# Edits to a nanobody directed at a DUF5615 domain-containing protein

The target was a DUF5615 domain-containing protein from Katanobacteria.

Target sequence: MLKLLLDANISPETARFIRSLNINTKSLIEENLSGITDEEVVALAKKEKQVILTFDFDFGYIYQLKEQDKLGVVVLRIKDQTVESANSHLERFFNYIKQKKLNLSDTMAIIEEDKYRIHQKHK

Starting nanobody, numbered sequentially: EVQLVESGGGLVQAGGSLRLSCVASGITFSFVAAAWYRQPPGNERDWVATILGNTLLYADSVKGRFTVSRDNAKNTLYLQMNSLEPEDTATYYCWDHLNKIWGQGTLVTVSS

Structure prediction before any mutation:
Amino acid sequence: MLKLLLDANISPETARFIRSLNINTKSLIEENLSGITDEEVVALAKKEKQVILTFDFDFGYIYQLKEQDKLGVVVLRIKDQTVESANSHLERFFNYIKQKKLNLSDTMAIIEEDKYRIHQKHK
Amino acid sequence: EVQLVESGGGLVQAGGSLRLSCVASGITFSFVAAAWYRQPPGNERDWVATILGNTLLYADSVKGRFTVSRDNAKNTLYLQMNSLEPEDTATYYCWDHLNKIWGQGTLVTVSS
């Protein structure tokens, strides 16, 4: 079952929206953990078997590629980063993932304006 | 003002154990989000372990050998270090994420 950890650059409003889609979601902002380092975020996500959601492409790319253990990352790579825009892109993306029965647990997924780029590391 | 003071470092033989303490000075202090870092001689500071509420996180290099814990009644963060290796030689620092403060460090030397 999909579990998300929202990086500190994702609004708590988006966390509430994603939960309304029946997806287990934890937000670093809501947990008062906005100040922990990228290394700590990755370690937390691995321990709790969470997929990281972030606007930060460099974070997702660097850590997903270098991580020896399984790590799933979803990057929002969109121009309009308002809550409304992010929520719209995420709703469509999660519906797509559900319909295709894709497993994100060891995957780098990039949400772009018109498409998704999905890269599985350990296949 | 909040200050962090590490202690418990010293010289230990490989395979040995040490327990480091980091004591917060202040009337009311709780290590809710706190970490241990280490700086080997001539190298950059590396993350070792973190406590986030009830969640314990470890760098791969120390997992299974080191244990982070806290005693809120004593305003103290601990690092139990077992099966020490020469590569663990470093100055160890505690870090508090909430107050964004470092301790002064305590030196651990592991001899062969």

All structures and effects described here are model predictions, and none was tested experimentally.

## A33F and L57Q

The starting nanobody served as the first template, the running best against which a mutant was compared. Its Ala33 (CDR1) grazed target Leu33, while Leu57 (CDR2) lay against target Ala43, Leu44 and Lys47. Together, A33F and L57Q greatly weakened predicted binding, and no reliable complex emerged. Phenylalanine may have crowded the interface, or polar glutamine may have suited the largely nonpolar helical patch poorly.

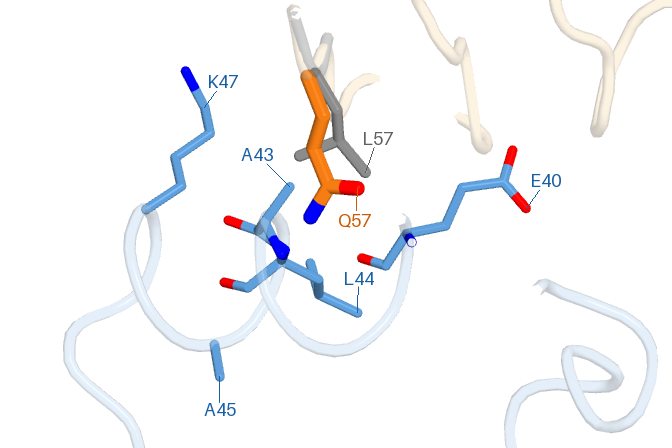
L57Q overlaid on the template pose near target Ala43, Leu44 and Lys47, with the old side chain gray, the new one orange and target residues blue. The close-ups each come from a single predicted structure, whose polar contacts are dashed; the description keeps to bonds found in a majority of the models.

## L52I and L57Q

This mutant paired L57Q with L52I, replacing a CDR2 leucine that touched target Leu33 and Ile36. With these edits, the binder was predicted to grip far worse, and its placement was uncertain. Suspicion fell on the recurring L57Q, although neither edit was isolated.

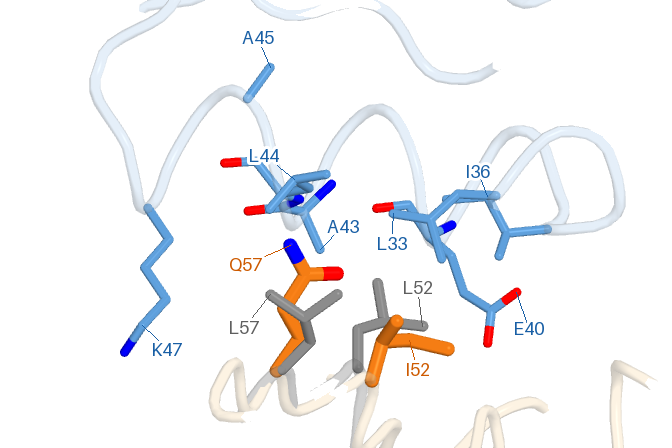
L52I and L57Q overlaid on the template pose near target Leu33, Ile36 and Leu44.

## H97R

His97 (CDR3) contacted target Ile36 and Glu40, hydrogen-bonding to the latter. H97R left the binder about as sticky in the model and was not retained. Arginine formed a salt bridge with Glu40 and a hydrogen bond to the target Gly35 backbone. These gains were perhaps offset by the loss of the Ile36 contact and of that between binder Leu57 and target Lys47.

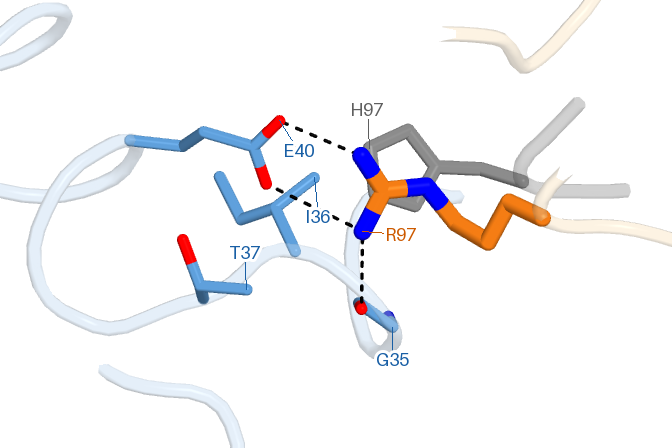
H97R beside target Gly35, Ile36 and Glu40.

## A34M and L52Y

Binder Ala34 (CDR1) had no persistent target contact, whereas Leu52 rested on target Leu33 and Ile36. Computationally, the binder carrying A34M and L52Y bound more favorably, and it became the template. Tyr52 still covered Leu33 and now touched and hydrogen-bonded to target Glu31. Binder Tyr37 gained a hydrogen bond to target Glu40, while binder Thr50 lost its packing there. Tyrosine's combination of ring and hydroxyl plausibly helped, but Met34, despite making no steady contact, may also have contributed.

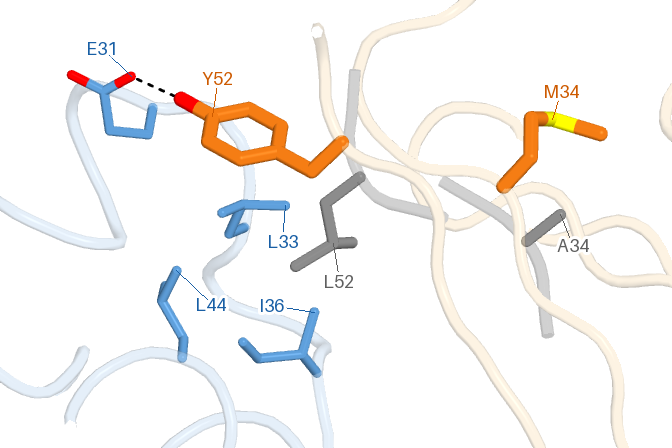
A34M and L52Y with target Glu31, Leu33 and Ile36.

## L56E

Leu56 (CDR2) only brushed target Lys47. L56E strengthened predicted binding and was carried forward. Glutamate remained just as peripheral, so the contacts did not explain the gain; longer-range attraction to the lysine was one possibility.

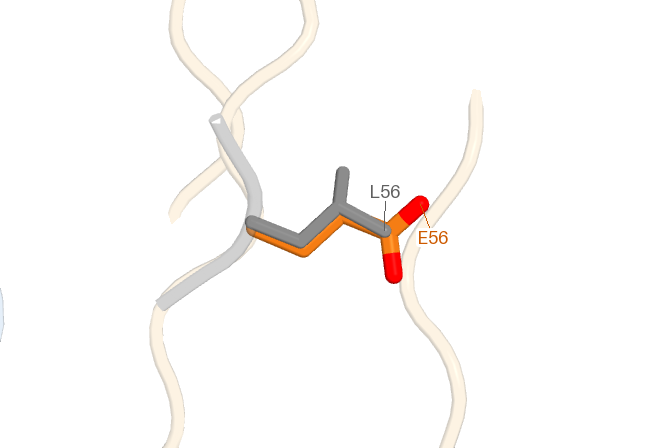
L56E, with no target residue near enough to be drawn.

## L98N

Leu98 (CDR3) made no lasting contact with the target. With L98N, the modelled grip was about the same, and the template was kept. Asparagine likewise found no steady partner. Elsewhere, binder Tyr37 lost its bond to target Glu40, and binder Asp60 came near the similarly charged target Asp69.

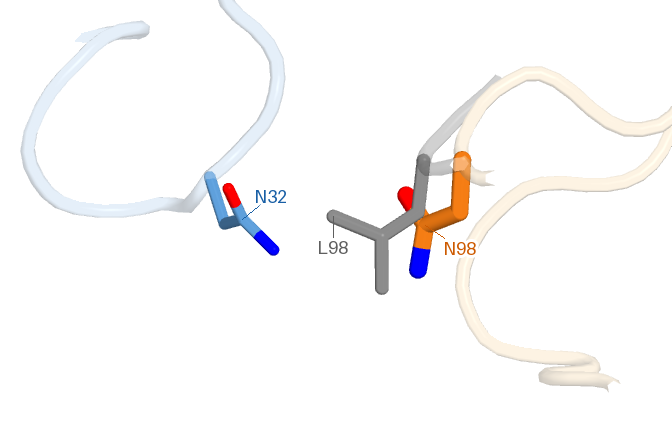
L98N near target Asn32.

## A33R and L57H

Binder Ala33 lay at the edge of target Leu33, and Leu57 covered target Ala43, Leu44 and Lys47. A33R and L57H rendered the binder far less sticky in the prediction, with no dependable pose. Again a polar replacement for Leu57 was a possible cause, as was the bulk of arginine.

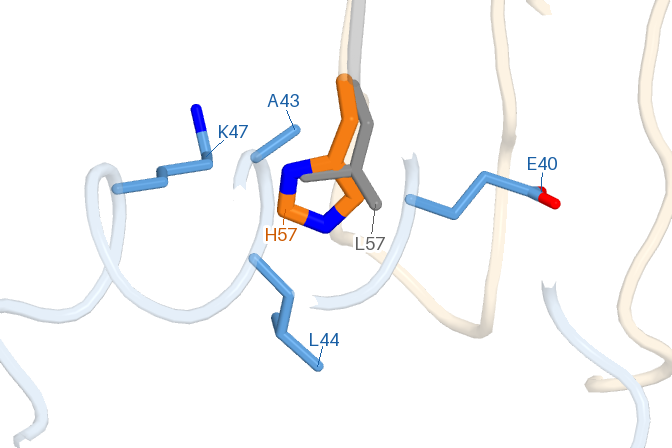
L57H overlaid on the template pose near target Ala43, Leu44 and Lys47.

## T55Y and K100N

Thr55 (CDR2) leaned on target Lys47, and Lys100 (CDR3) skimmed target Gly35. Computationally, the mutant carrying T55Y and K100N bound much less favorably and could not be placed with confidence. The large ring may not have fitted, or the lost positive charge may have mattered near the target's acidic residues.

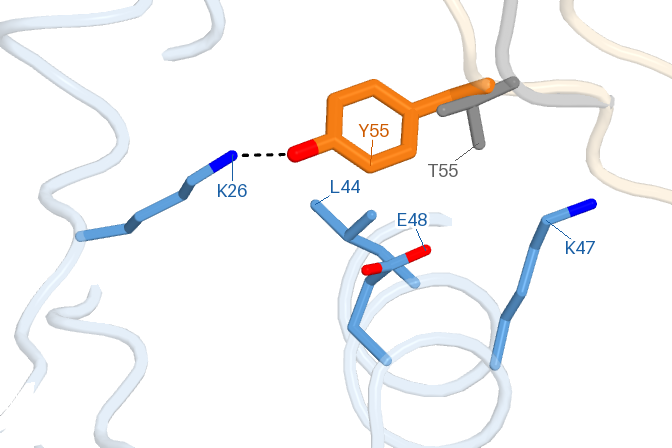
T55Y with target Leu44, Lys47 and Glu48.

## Y52R and K100T

Binder Tyr52 hydrogen-bonded to target Glu31 and contacted Leu33, while Lys100 had only its marginal contact with target Gly35. Y52R and K100T sharply weakened predicted binding, leaving the complex ill-defined. Arginine may have covered Leu33 less well than a ring, but the second edit prevented attribution.

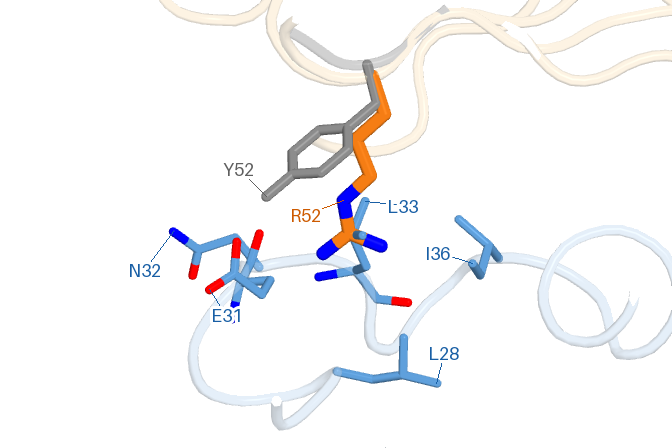
Y52R overlaid on the template pose near target Glu31 and Leu33.

## V32N and L98N

Neither Val32 (CDR1) nor Leu98 engaged the target consistently. With V32N and L98N, the binder was predicted to grip better, and this mutant became the template. Asn98 now hydrogen-bonded to the backbone of target Asn32, although binder Tyr37 lost its bond to target Glu40. The binder's own Asn32 made no steady contact. Since L98N alone had been neutral, V32N probably contributed indirectly, perhaps by influencing the position of CDR3.

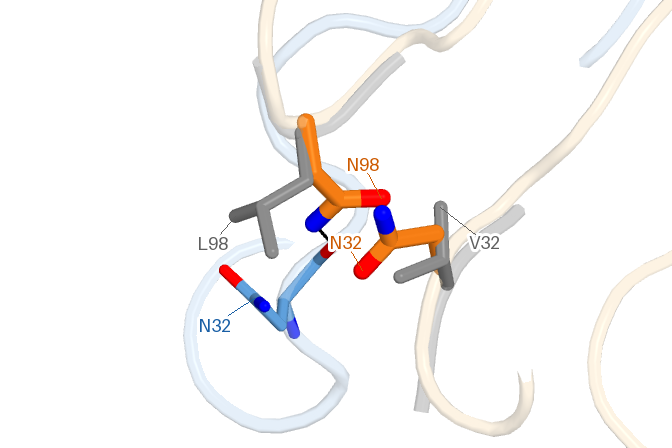
V32N and L98N near target Asn32.

## T50K and Y52K

Thr50 (CDR2) hydrogen-bonded to target Glu40, and Tyr52 touched target Leu33 and bonded to the Glu31 backbone. T50K and Y52K made the modelled binder much less sticky, and no credible pose was obtained. Although their charge complemented the glutamates, the flexible lysines may have been unable to reproduce these closely fitted contacts.

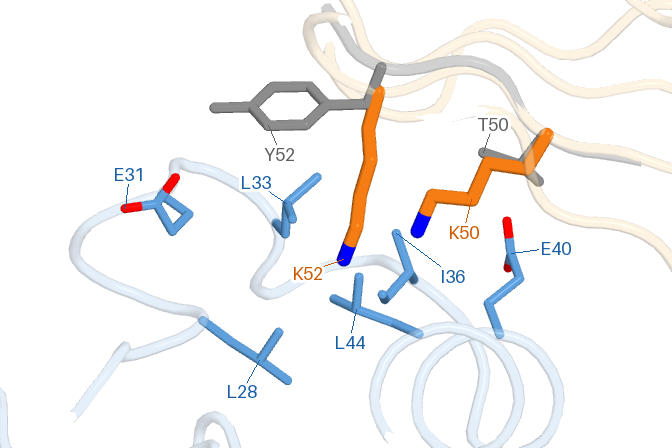
T50K and Y52K overlaid on the template pose near target Glu31, Leu33 and Glu40.

## T50D

This edit replaced only the threonine whose hydroxyl bonded to target Glu40. Computationally, the binder carrying T50D bound far less favorably and lacked a trustworthy pose. Aspartate would normally be unable to donate that bond and would repel the glutamate, suggesting a need for a small, neutral donor.

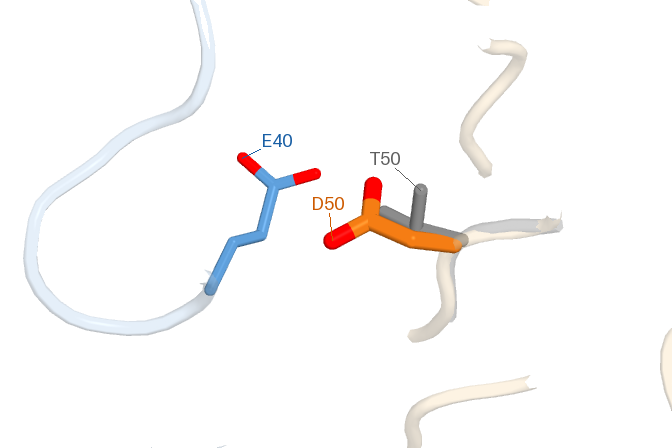
T50D overlaid on the template pose beside target Glu40.

## T50H and Y52I

Binder Thr50 and Tyr52 supplied hydrogen bonds to target Glu40 and Glu31, respectively. T50H and Y52I greatly weakened predicted binding, with the binder's position unresolved. Histidine may have been too bulky, and isoleucine lacked both the reach and the hydroxyl of tyrosine; either could have been responsible.

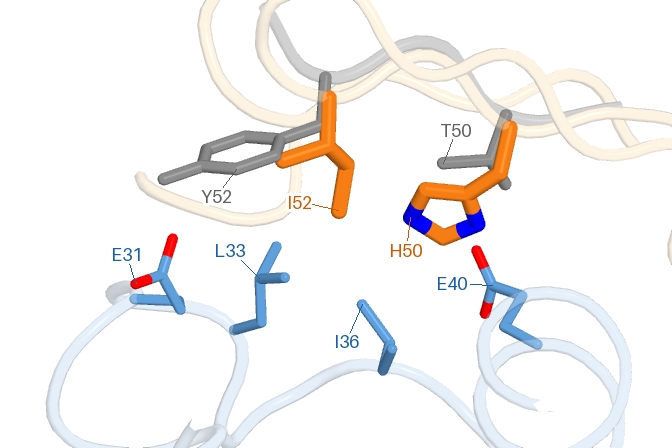
T50H and Y52I overlaid on the template pose near target Glu31, Leu33 and Glu40.

## S30G and A33N

In CDR1, Ser30 had no regular target partner and Ala33 scarcely reached target Leu33. With S30G and A33N, the predicted grip was worse. Yet binder Asn33 gained a hydrogen bond to the target Asn32 backbone, and binder Leu57 added contact with target Glu40. These contacts did not account for the decline, which may have reflected a looser or distorted loop.

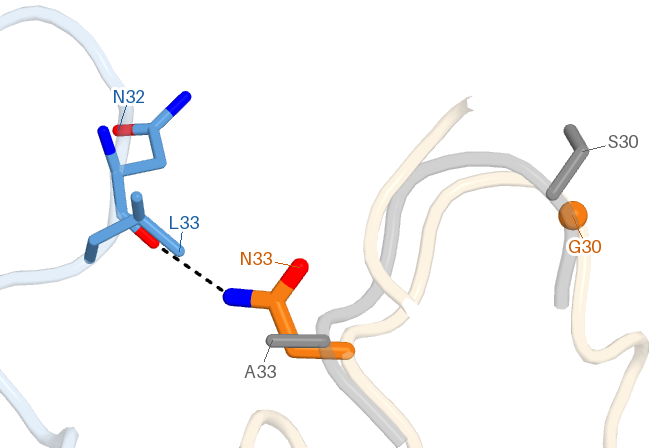
S30G and A33N near target Asn32 and Leu33.

## H97Y

Binder His97 sat against target Ile36 and hydrogen-bonded to Glu40. H97Y rendered the binder far less sticky in the model. Tyrosine nevertheless kept both interactions and added target Leu33, while binder Tyr37 and Trp47 gained hydrogen bonds to Glu40. However, binder Asp60 lost its salt bridge with target Lys46. The larger ring may have shifted the binder unfavorably, a problem that flexible arginine could have avoided.

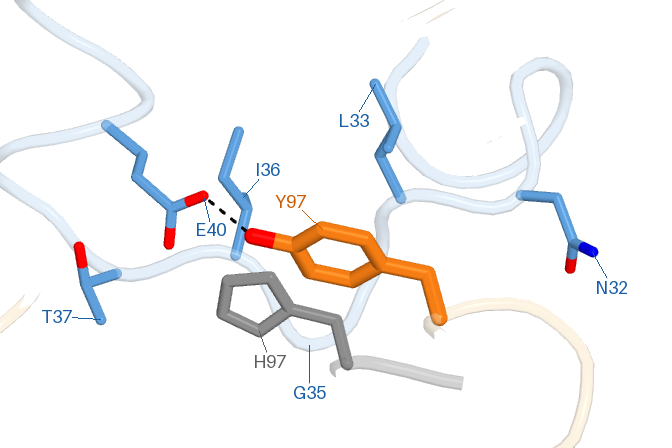
H97Y with target Leu33, Ile36 and Glu40.

## E56D and H97Y

Binder Glu56 lay at the fringe of target Lys47, and His97 engaged target Ile36 and Glu40. Computationally, the mutant carrying E56D and H97Y bound much less favorably. Asp56 formed a salt bridge and a backbone hydrogen bond with Lys47, and Tyr97 still met Ile36 and Glu40, but the bridge from binder Asp60 to target Lys46 again disappeared. H97Y, sufficient alone for a large decline, was the likely cause.

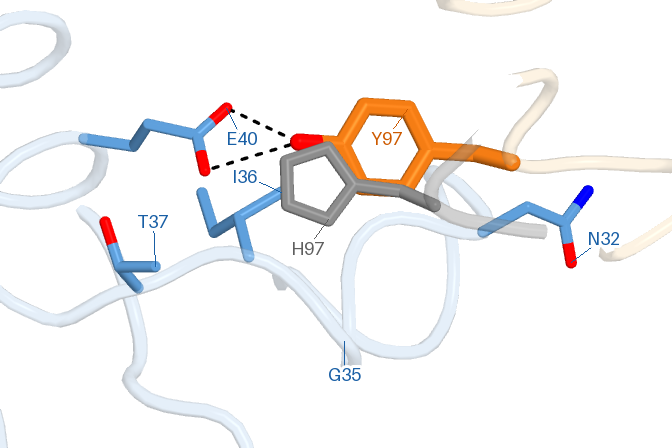
H97Y with target Gly35, Ile36 and Glu40.

## What the predictions favored

The best design carried V32N, A34M, L52Y, L56E and L98N. It was predicted to bind far better than the starting nanobody, although its interface was modelled with only moderate confidence.

Final sequence: EVQLVESGGGLVQAGGSLRLSCVASGITFSFNAMAWYRQPPGNERDWVATIYGNTELYADSVKGRFTVSRDNAKNTLYLQMNSLEPEDTATYYCWDHNNKIWGQGTLVTVSS

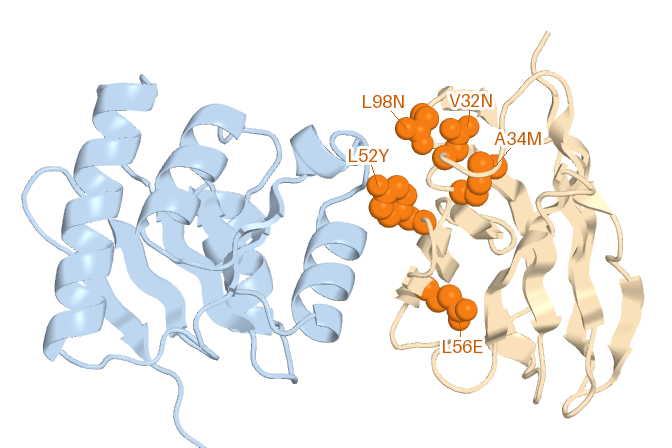
The final complex, with the target pale blue, the binder pale orange and the altered side chains as orange spheres.

The predictions favored a binder organized around target Glu40, with a small hydroxyl donor at binder position 50 and histidine, or comparably arginine, at 97. Binder Trp47, Thr55 and Leu57 covered the helical face from target Glu39 to Lys47, where nonpolar packing appeared suitable, and binder Asp60 paired with target Lys46. Tyrosine at 52 suited target Glu31 and Leu33, and glutamate was preferred to leucine at 56. Asparagine at 98 reached the target backbone when accompanied by binder Asn32.

The clearest substitutions to avoid were aspartate at 50 and tyrosine at 97. Polar residues at 57, larger ones at 33, 50 or 55, isoleucine or basic residues at 52, and loss of Lys100 were also disfavored, though only in paired edits. Additional hydrogen bonds alone did not ensure better predicted binding.